The binder covers a mostly helical surface near the N-terminus of the pyocin activator protein PrtN sequence shown here, where methionines and aromatic rings lie among polar side chains and adjoining loops.

Target sequence: MNSLNSEFTLYSMLTMRYQAPVVQLEIILKDYFPHMNKQSANKRASRQDLPFPVFKSDNSQKSPYLVDLKEFSIYLYKQSQISAKDWRSLHE

Starting minibinder, 94 residues: SEKEMRAKIEKVAKKIAKQVIKLIKEGLSIEEAFESFFDEFLSYRSPSITKALADVNWSEFSDGDLHKIVLLAYELVGKEYGDKELLAFVKANQ

A model of the two together, with the target as the first chain:
């Protein structure tokens, strides 16, 4: 059952929360990175320097950055695995 | 009201499981049915799925509640079809 895994479970959770496959970066940041400065995040997005991919629907400078929830679920799962590995290393 | 939220989680999970089981009866594997359910749910491509979940207030659920809904839907379908691997995954992630 490789496809019904933790990544898919996270993706499923995100789709139920946002009711959409793609969500504005601002919304993701508000919910998952509330400490991050909005201007700093937009600068990182423009340089693809966020830890997950973002894109725009068109070439307009005013267009918001968007996050594909499947890509974001991959990032969330990856972060959870790194943290779990670190925890185990400290507690053997 | 933790008891009230638990009942709401169960109700939604049962709705999802019912729709997934319909897809399995149409010939999809358990895996394919869950994938298809969420894809069709998001795209509104299935009037039957859209209608079945139309009364759900998704904004009342935390991320943890939504995670529980998915895991419980897996459990309901896994029990229906005796899928030991899926049930083991649910147990490991609760």
């Amino acid at each position: 059952m490789n496809s019904l895994n933790s990544e898919f479970t996270l993706y499923s959770m995100l789709t139920m929360r946002y009711q959409a496959p793609v969500v504005q970066l601002e919304i993701i940041l508000k919910d998952y990175f509330p400490h991050m400065n909005k201007q700093s995040a937009n600068k990182r997005a423009s340089r693809q320097d966020l830890p997950f991919p973002v894109f725009k629907s068109d070439n307009s400078q005013k267009s918001p950055y968007l996050v594909d929830l499947k890509e974001f679920s991959i990032y969330l799962y990856k972060q959870s695995q790194i943290s779990a590995k670190d925890w185990r290393s400290l507690h053997e | 009201s933790e008891k009230e939220m638990r009942a709401k989680i169960e109700k939604v999970a049962k709705k999802i499981a019912k729709q997934v089981i319909k897809l399995i009866k149409e010939g999809l594997s358990i895996e394919e049915a869950f994938e298809s359910f969420f894809d069709e749910f998001l795209s509104y491509r299935s009037p039957s799925i859209t209608k079945a979940l139309a009364d759900v207030n998704w904004s009342e659920f935390s991320d943890g509640d939504l995670h529980k809904i998915v895991l419980l839907a897996y459990e309901l379908v896994g029990k229906e079809y005796g899928d030991k691997e899926l049930l083991a995954f649910v147990k490991a992630n609760q």

All structures and outcomes here come from computation, with no affinity measured. Each mutant is built from, and compared with, the best binder so far, called the parent.

## Mutant 1

Binder Leu42, in helix 2, touches target Thr15, Gln19, Ala20 and Pro21. Is L42A expected to enhance or reduce affinity?

Result: Expected to enhance it greatly, so this becomes the parent. Alanine keeps these contacts except Gln19, while binder Asp39 gains a hydrogen bond to target Tyr11 and a salt bridge to target Lys70. A smaller side chain may let the helix settle better.

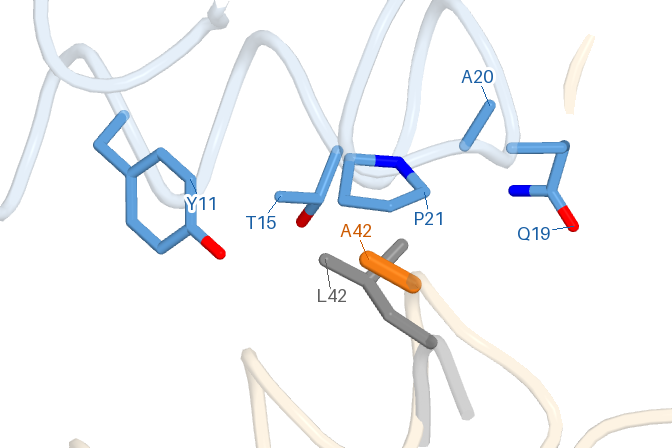
L42A, old side chain gray and new orange, with target Tyr11, Thr15, Gln19, Ala20 and Pro21 in blue. The close-ups each come from a single predicted structure, whose polar contacts are dashed; some don't hold up in repeat predictions, and the text doesn't count them.

## Mutant 2

Binder Asp39 bonds to target Tyr11 and Lys70, binder Leu66 meets target Met13, Met16 and Arg17, and binder Leu86 touches target Leu4. Is there any binding benefit from D39N, L66V and L86Q together?

Result: None, they are a large predicted liability. The binder cannot be placed reliably, so no contacts reveal which mutation is responsible.

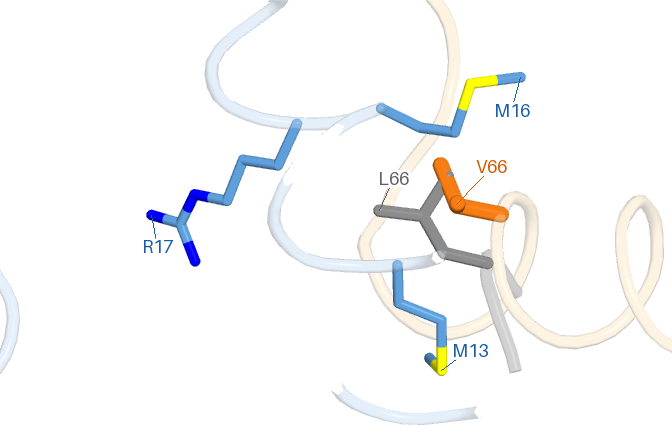
L66V with target Met13, Met16 and Arg17.

## Mutant 3

Binder Phe41 rests against target Thr15 and Met16. If a binder must at least equal the parent, does F41D clear that bar?

Result: No, it is predicted to fall far short. Aspartate finds no lasting partner, and binder Ala42 loses target Thr15 and Ala20. A charge probably suits this partly nonpolar patch poorly.

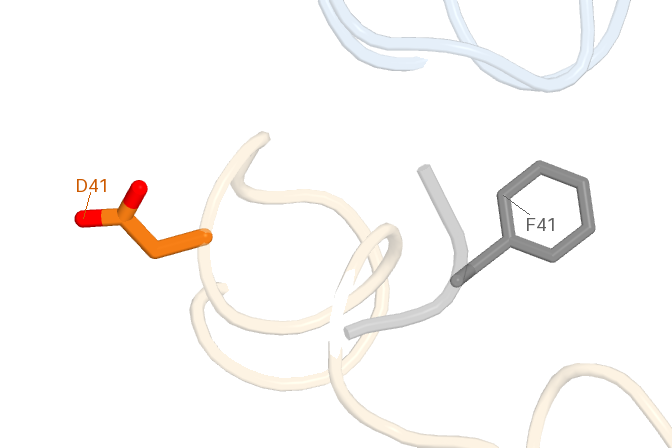
F41D, with the old binder overlaid on the new pose and no target residue within drawing range.

## Mutant 4

Binder Phe38 touches target Phe8, Ser12 and Met16, binder Phe41 target Thr15 and Met16, and binder Phe89 target Asn5. Do F38N, F41L and F89T together enhance affinity over the parent?

Result: No, predicted affinity is greatly diminished. Asn38 hydrogen-bonds to target Thr15 but leaves Met16, while Leu41 and Thr89 only graze the target. Losing aromatic surface is a plausible cause, though no single mutation is isolated.

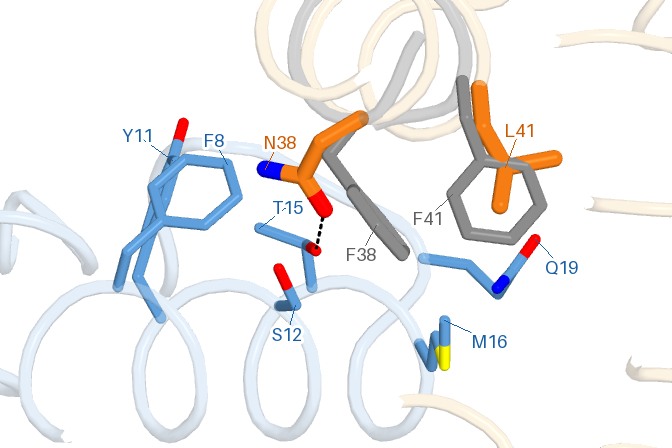
F38N and F41L with target Phe8, Ser12, Thr15, Met16 and Gln19.

## Mutant 5

Binder Tyr44, in a loop, hydrogen-bonds to the backbone and side chain of target Gln19. Is Y44S expected to be affinity-enhancing or affinity-reducing?

Result: Expected to be neither, and the parent stays. Serine makes no stable contact, suggesting that these bonds add little, perhaps because water can replace them.

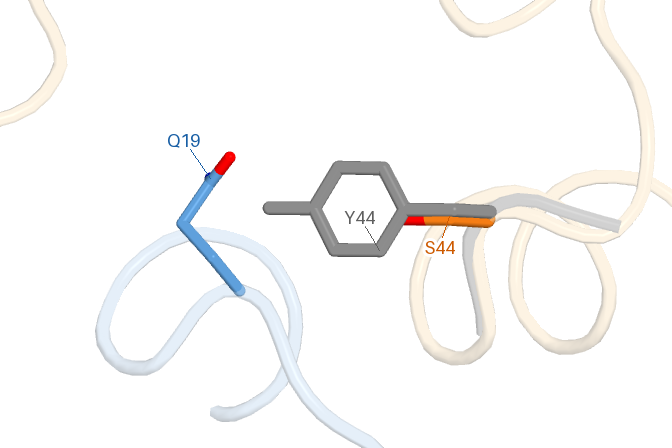
Y44S with target Gln19.

## Mutant 6

Binder Phe34, in helix 2, lies against target Leu4 and Phe8. Does F34W bring any binding benefit?

Result: No predicted benefit and no harm, so it is not kept. Tryptophan reaches the same partners, and small contact losses elsewhere may offset its larger surface.

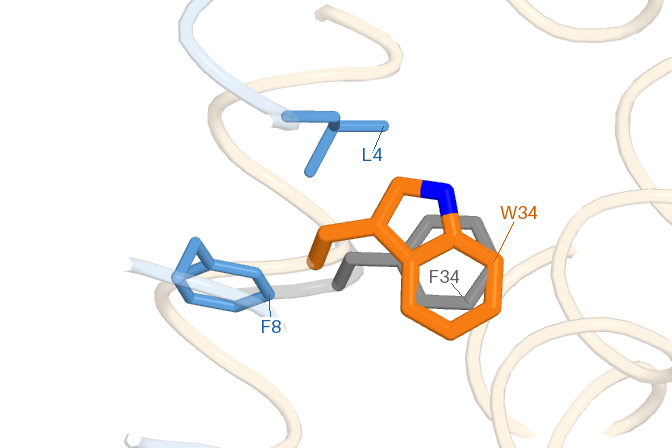
F34W with target Leu4 and Phe8.

## Mutant 7

Binder Asp63, in helix 4, forms a salt bridge with target Arg17. Is D63M at least as good as the parent?

Result: Yes, it is predicted to surpass the parent and replaces it. Methionine lies against target Met13 and Arg17. Nonpolar contact here may be worth more than a salt bridge, which must compete with water.

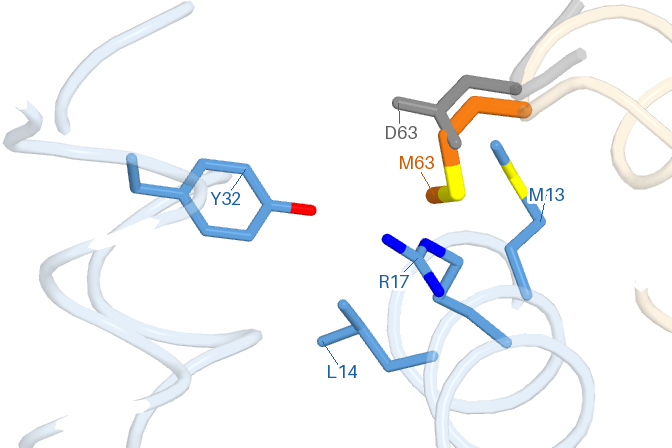
D63M with target Met13, Leu14, Arg17 and Tyr32.

## Mutant 8

Binder Leu66, also in helix 4, contacts target Met13, Met16 and Arg17. Does L66V alone show enhanced affinity?

Result: No, modelled affinity is sharply diminished. Valine keeps the methionines but misses Arg17, and binder Asp39 loses its salt bridge. Shorter reach and a weaker preference for helices may explain this, and may also contribute in mutant 2.

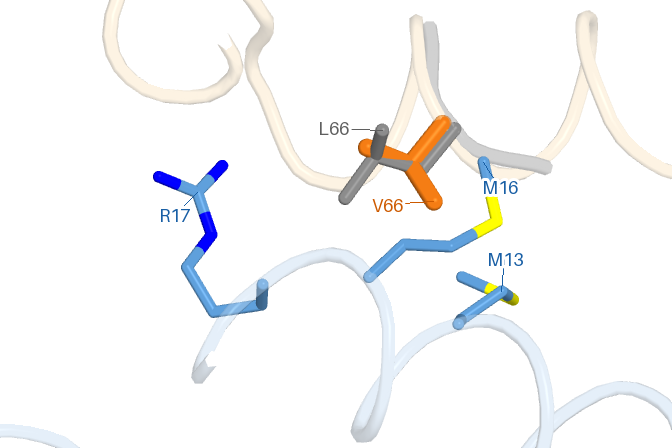
L66V with target Met13, Met16 and Arg17.

## Mutant 9

Binder Ala42 now touches target Thr15 and Pro21. Is the reversion A42L expected to raise or lower affinity?

Result: Expected to lower it. Leucine regains target Gln19 and Ala20, but the salt bridge to target Lys70 and the hydrogen bond to the Gln19 backbone disappear. Bulk here seems to hold neighboring binder residues away from their partners.

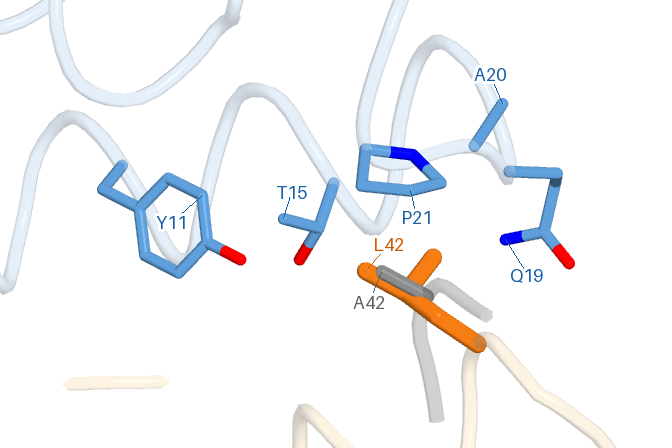
A42L with target Tyr11, Thr15, Gln19, Ala20 and Pro21.

## Mutant 10

Binder Ser43, at the end of helix 2, just brushes target Pro21. Is there any binding benefit from S43W?

Result: Neither benefit nor harm is predicted, and serine stays. Tryptophan covers target Pro21 and Val22, but this added contact apparently counts for little.

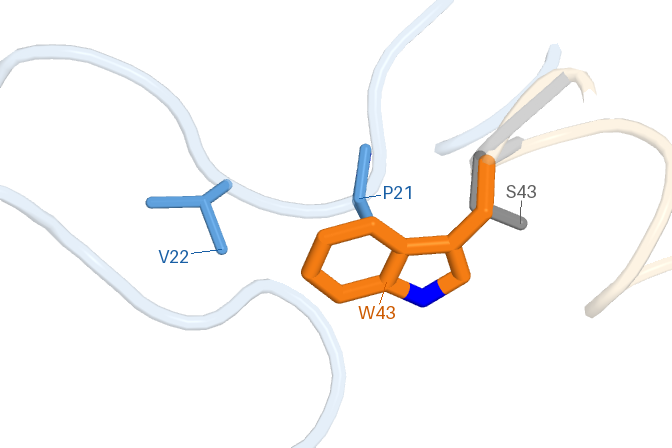
S43W with target Pro21 and Val22.

## Mutant 11

Binder Phe34 touches target Leu4 and Phe8, binder Phe38 target Phe8, Ser12 and Met16, and binder Phe89 target Asn5. Does a mutant with F34W, F38Y and F89L meet the parent's standard?

Result: No, its computed binding falls far short. Trp34 and Tyr38 keep their partners, while Leu89 shifts to target Leu4. Since F34W alone is neutral in an earlier parent, suspicion falls on the other mutations or on the combination.

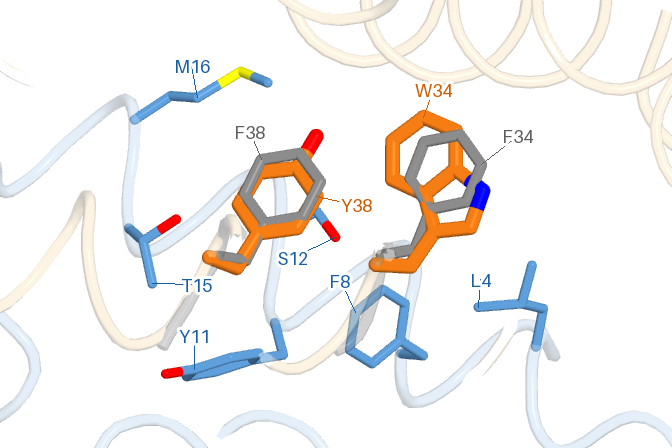
F38Y and F34W with target Leu4, Phe8, Ser12 and Met16.

## Mutant 12

Binder Glu35 hydrogen-bonds to target Ser3 and touches Phe8, binder His67 meets target Met13, and binder Tyr74 hydrogen-bonds to target Thr9. Do E35H, H67K and Y74F together enhance affinity?

Result: Yes, predicted affinity is enhanced, and all three enter the parent. His35 and Lys67 keep the old contacts, while Phe74 trades its hydrogen bond for contact with target Phe8. Binder Ile69 also reaches target Met16, and binder Phe89 target Ser6. Better nonpolar fit may be the reason, but no one mutation can take the credit.

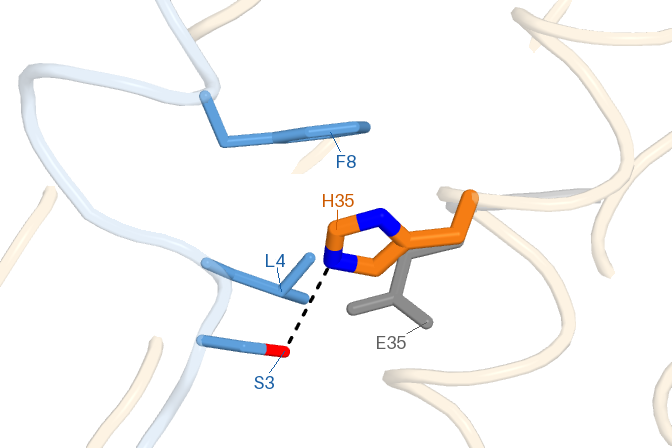
E35H with target Ser3, Leu4 and Phe8.

## Mutant 13

Binder His35 hydrogen-bonds to target Ser3 and leans on target Phe8. Is H35Q expected to strengthen or weaken binding?

Result: Expected to do neither, so histidine stays. Glutamine makes the same contacts, suggesting that either polar side chain serves.

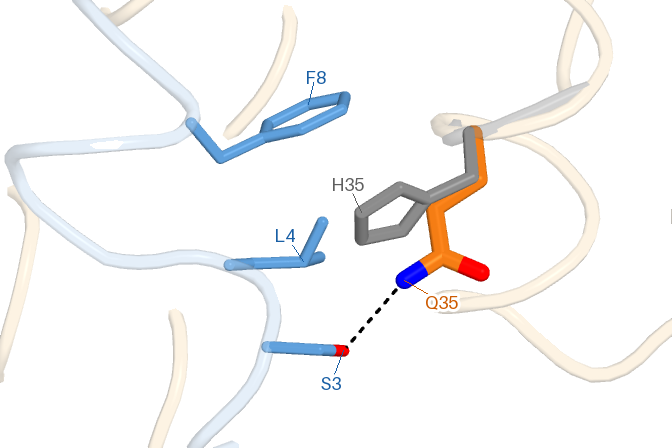
H35Q with target Ser3, Leu4 and Phe8.

## Mutant 14

Binder Phe38 sits among target Phe8, Ser12 and Met16. Does F38Y alone offer any binding benefit?

Result: No benefit and no harm in the prediction, and the parent stands. Tyrosine preserves the ring and its contacts. The loss in mutant 11 may therefore come from F89L or from the combination, although the parents differ.

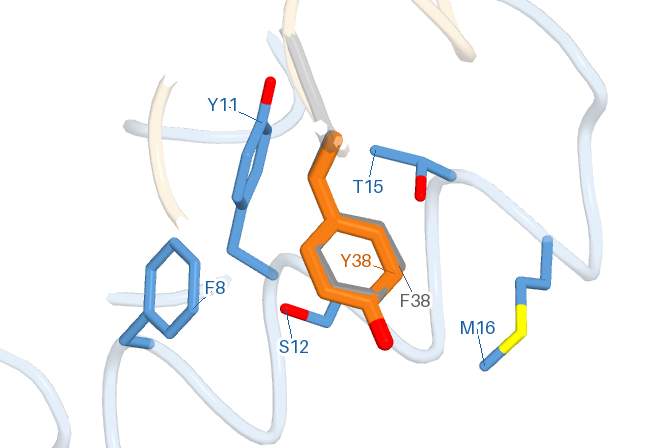
F38Y with target Phe8, Tyr11, Ser12, Thr15 and Met16.

## Mutant 15

The ring of binder Phe38 spans the target helix from Phe8 to Met16. Does F38L clear the bar set by the parent?

Result: No, it is predicted to fall short. Leucine touches target Phe8, Tyr11 and Ser12 but loses Met16, and binder Asp39 loses its hydrogen bond and salt bridge. With tyrosine tolerated, the position seems to need an aromatic ring's reach.

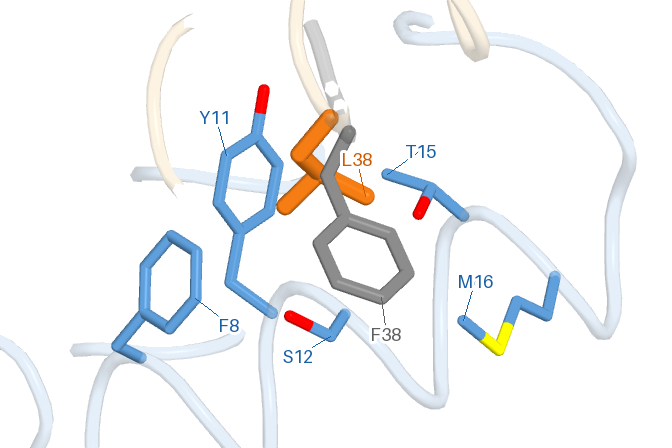
F38L with target Phe8, Tyr11, Ser12, Thr15 and Met16.

## Mutant 16

Binder His35 contacts target Ser3 and Phe8, binder Trp58 reaches from a loop to target Met16 and Gln19, and binder Lys68 has no regular target partner. Do H35Q, W58F and K68S together enhance affinity?

Result: No, modelled affinity is comparable, and none is kept. Gln35 and Phe58 retain the contacts and Ser68 adds none, so a smaller ring appears sufficient at position 58.

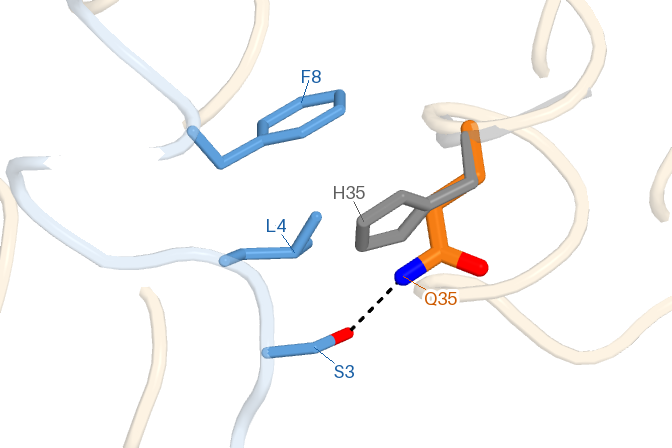
H35Q with target Ser3, Leu4 and Phe8.

## Mutant 17

Binder Phe34 still touches target Leu4 and Phe8. In the present parent, is F34W expected to enhance or reduce affinity?

Result: Again expected to do neither, and phenylalanine stays. Tryptophan holds the same partners, while binder Ile69 loses target Met16. Either ring seems adequate.

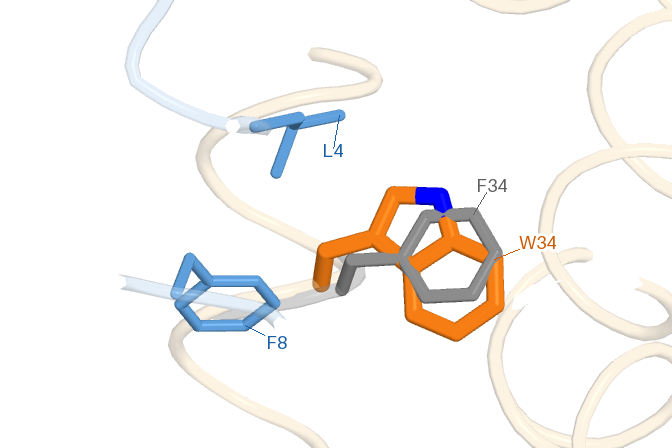
F34W with target Leu4 and Phe8.

## Mutant 18

Binder Met63 touches target Met13 and Arg17, binder Val70 target Thr9 and Ser12, and binder Glu85 target Asn2. Is there any binding benefit from M63D, V70Y and E85H together?

Result: None, they are a severe predicted liability. Asp63 restores the salt bridge to target Arg17, Tyr70 meets target Thr9, Met13 and Met16, and His85 has no lasting contact. Hydrogen bonds to target Ser3 vanish. M63D undoes an earlier gain and the bulky tyrosine may wedge the surfaces apart, but their shares cannot be separated.

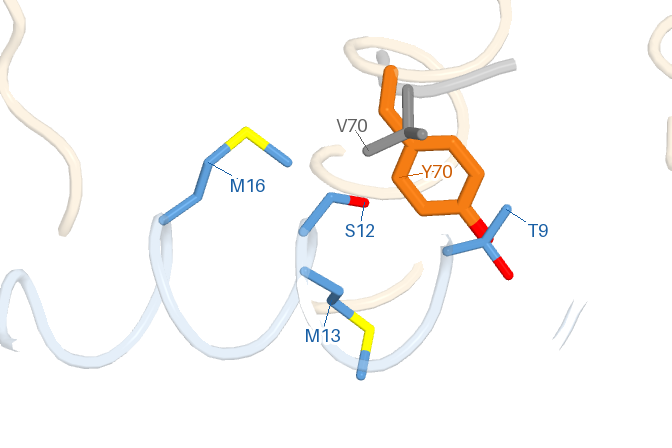
V70Y with target Thr9, Ser12, Met13 and Met16.

The best design overall is mutant 12, which carries E35H, L42A, D63M, H67K and Y74F. Its interface is modelled with confidence, and it is predicted to bind far better than the start.

Final sequence: SEKEMRAKIEKVAKKIAKQVIKLIKEGLSIEEAFHSFFDEFASYRSPSITKALADVNWSEFSMGDLKKIVLLAFELVGKEYGDKELLAFVKANQ

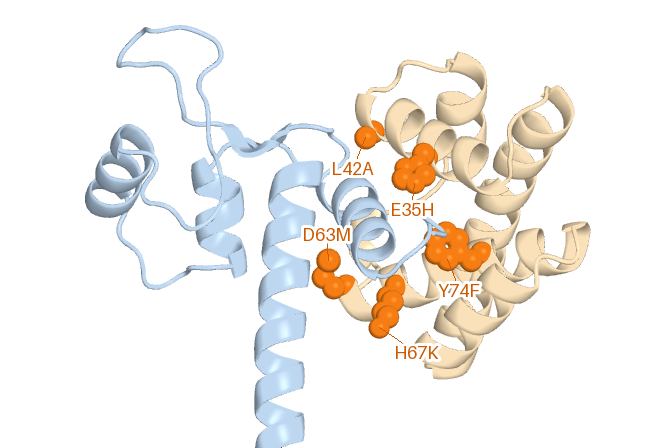
The final complex, target pale blue and binder pale orange, with side chains that differ from the start as orange spheres.

The predictions favor a binder that covers target Phe8, Met13 and Met16 with well-fitted nonpolar side chains. On binder helix 2, that means an aromatic ring at 38, phenylalanine at 41 and a small alanine at 42, with Asp39 placed to reach target Tyr11 and Lys70. On helix 4, they favor methionine at 63 and leucine at 66. Binder His35, Lys67 and Phe74 are favored as a group, while positions 34, 35, 43, 44 and 58 tolerate some variation.

The changes to avoid are aspartate at 41 or 63, leucine at 38 or 42, and valine at 66. Enlarging binder Val70 or shrinking binder Phe89 also looks risky, though that evidence comes only from combined mutations.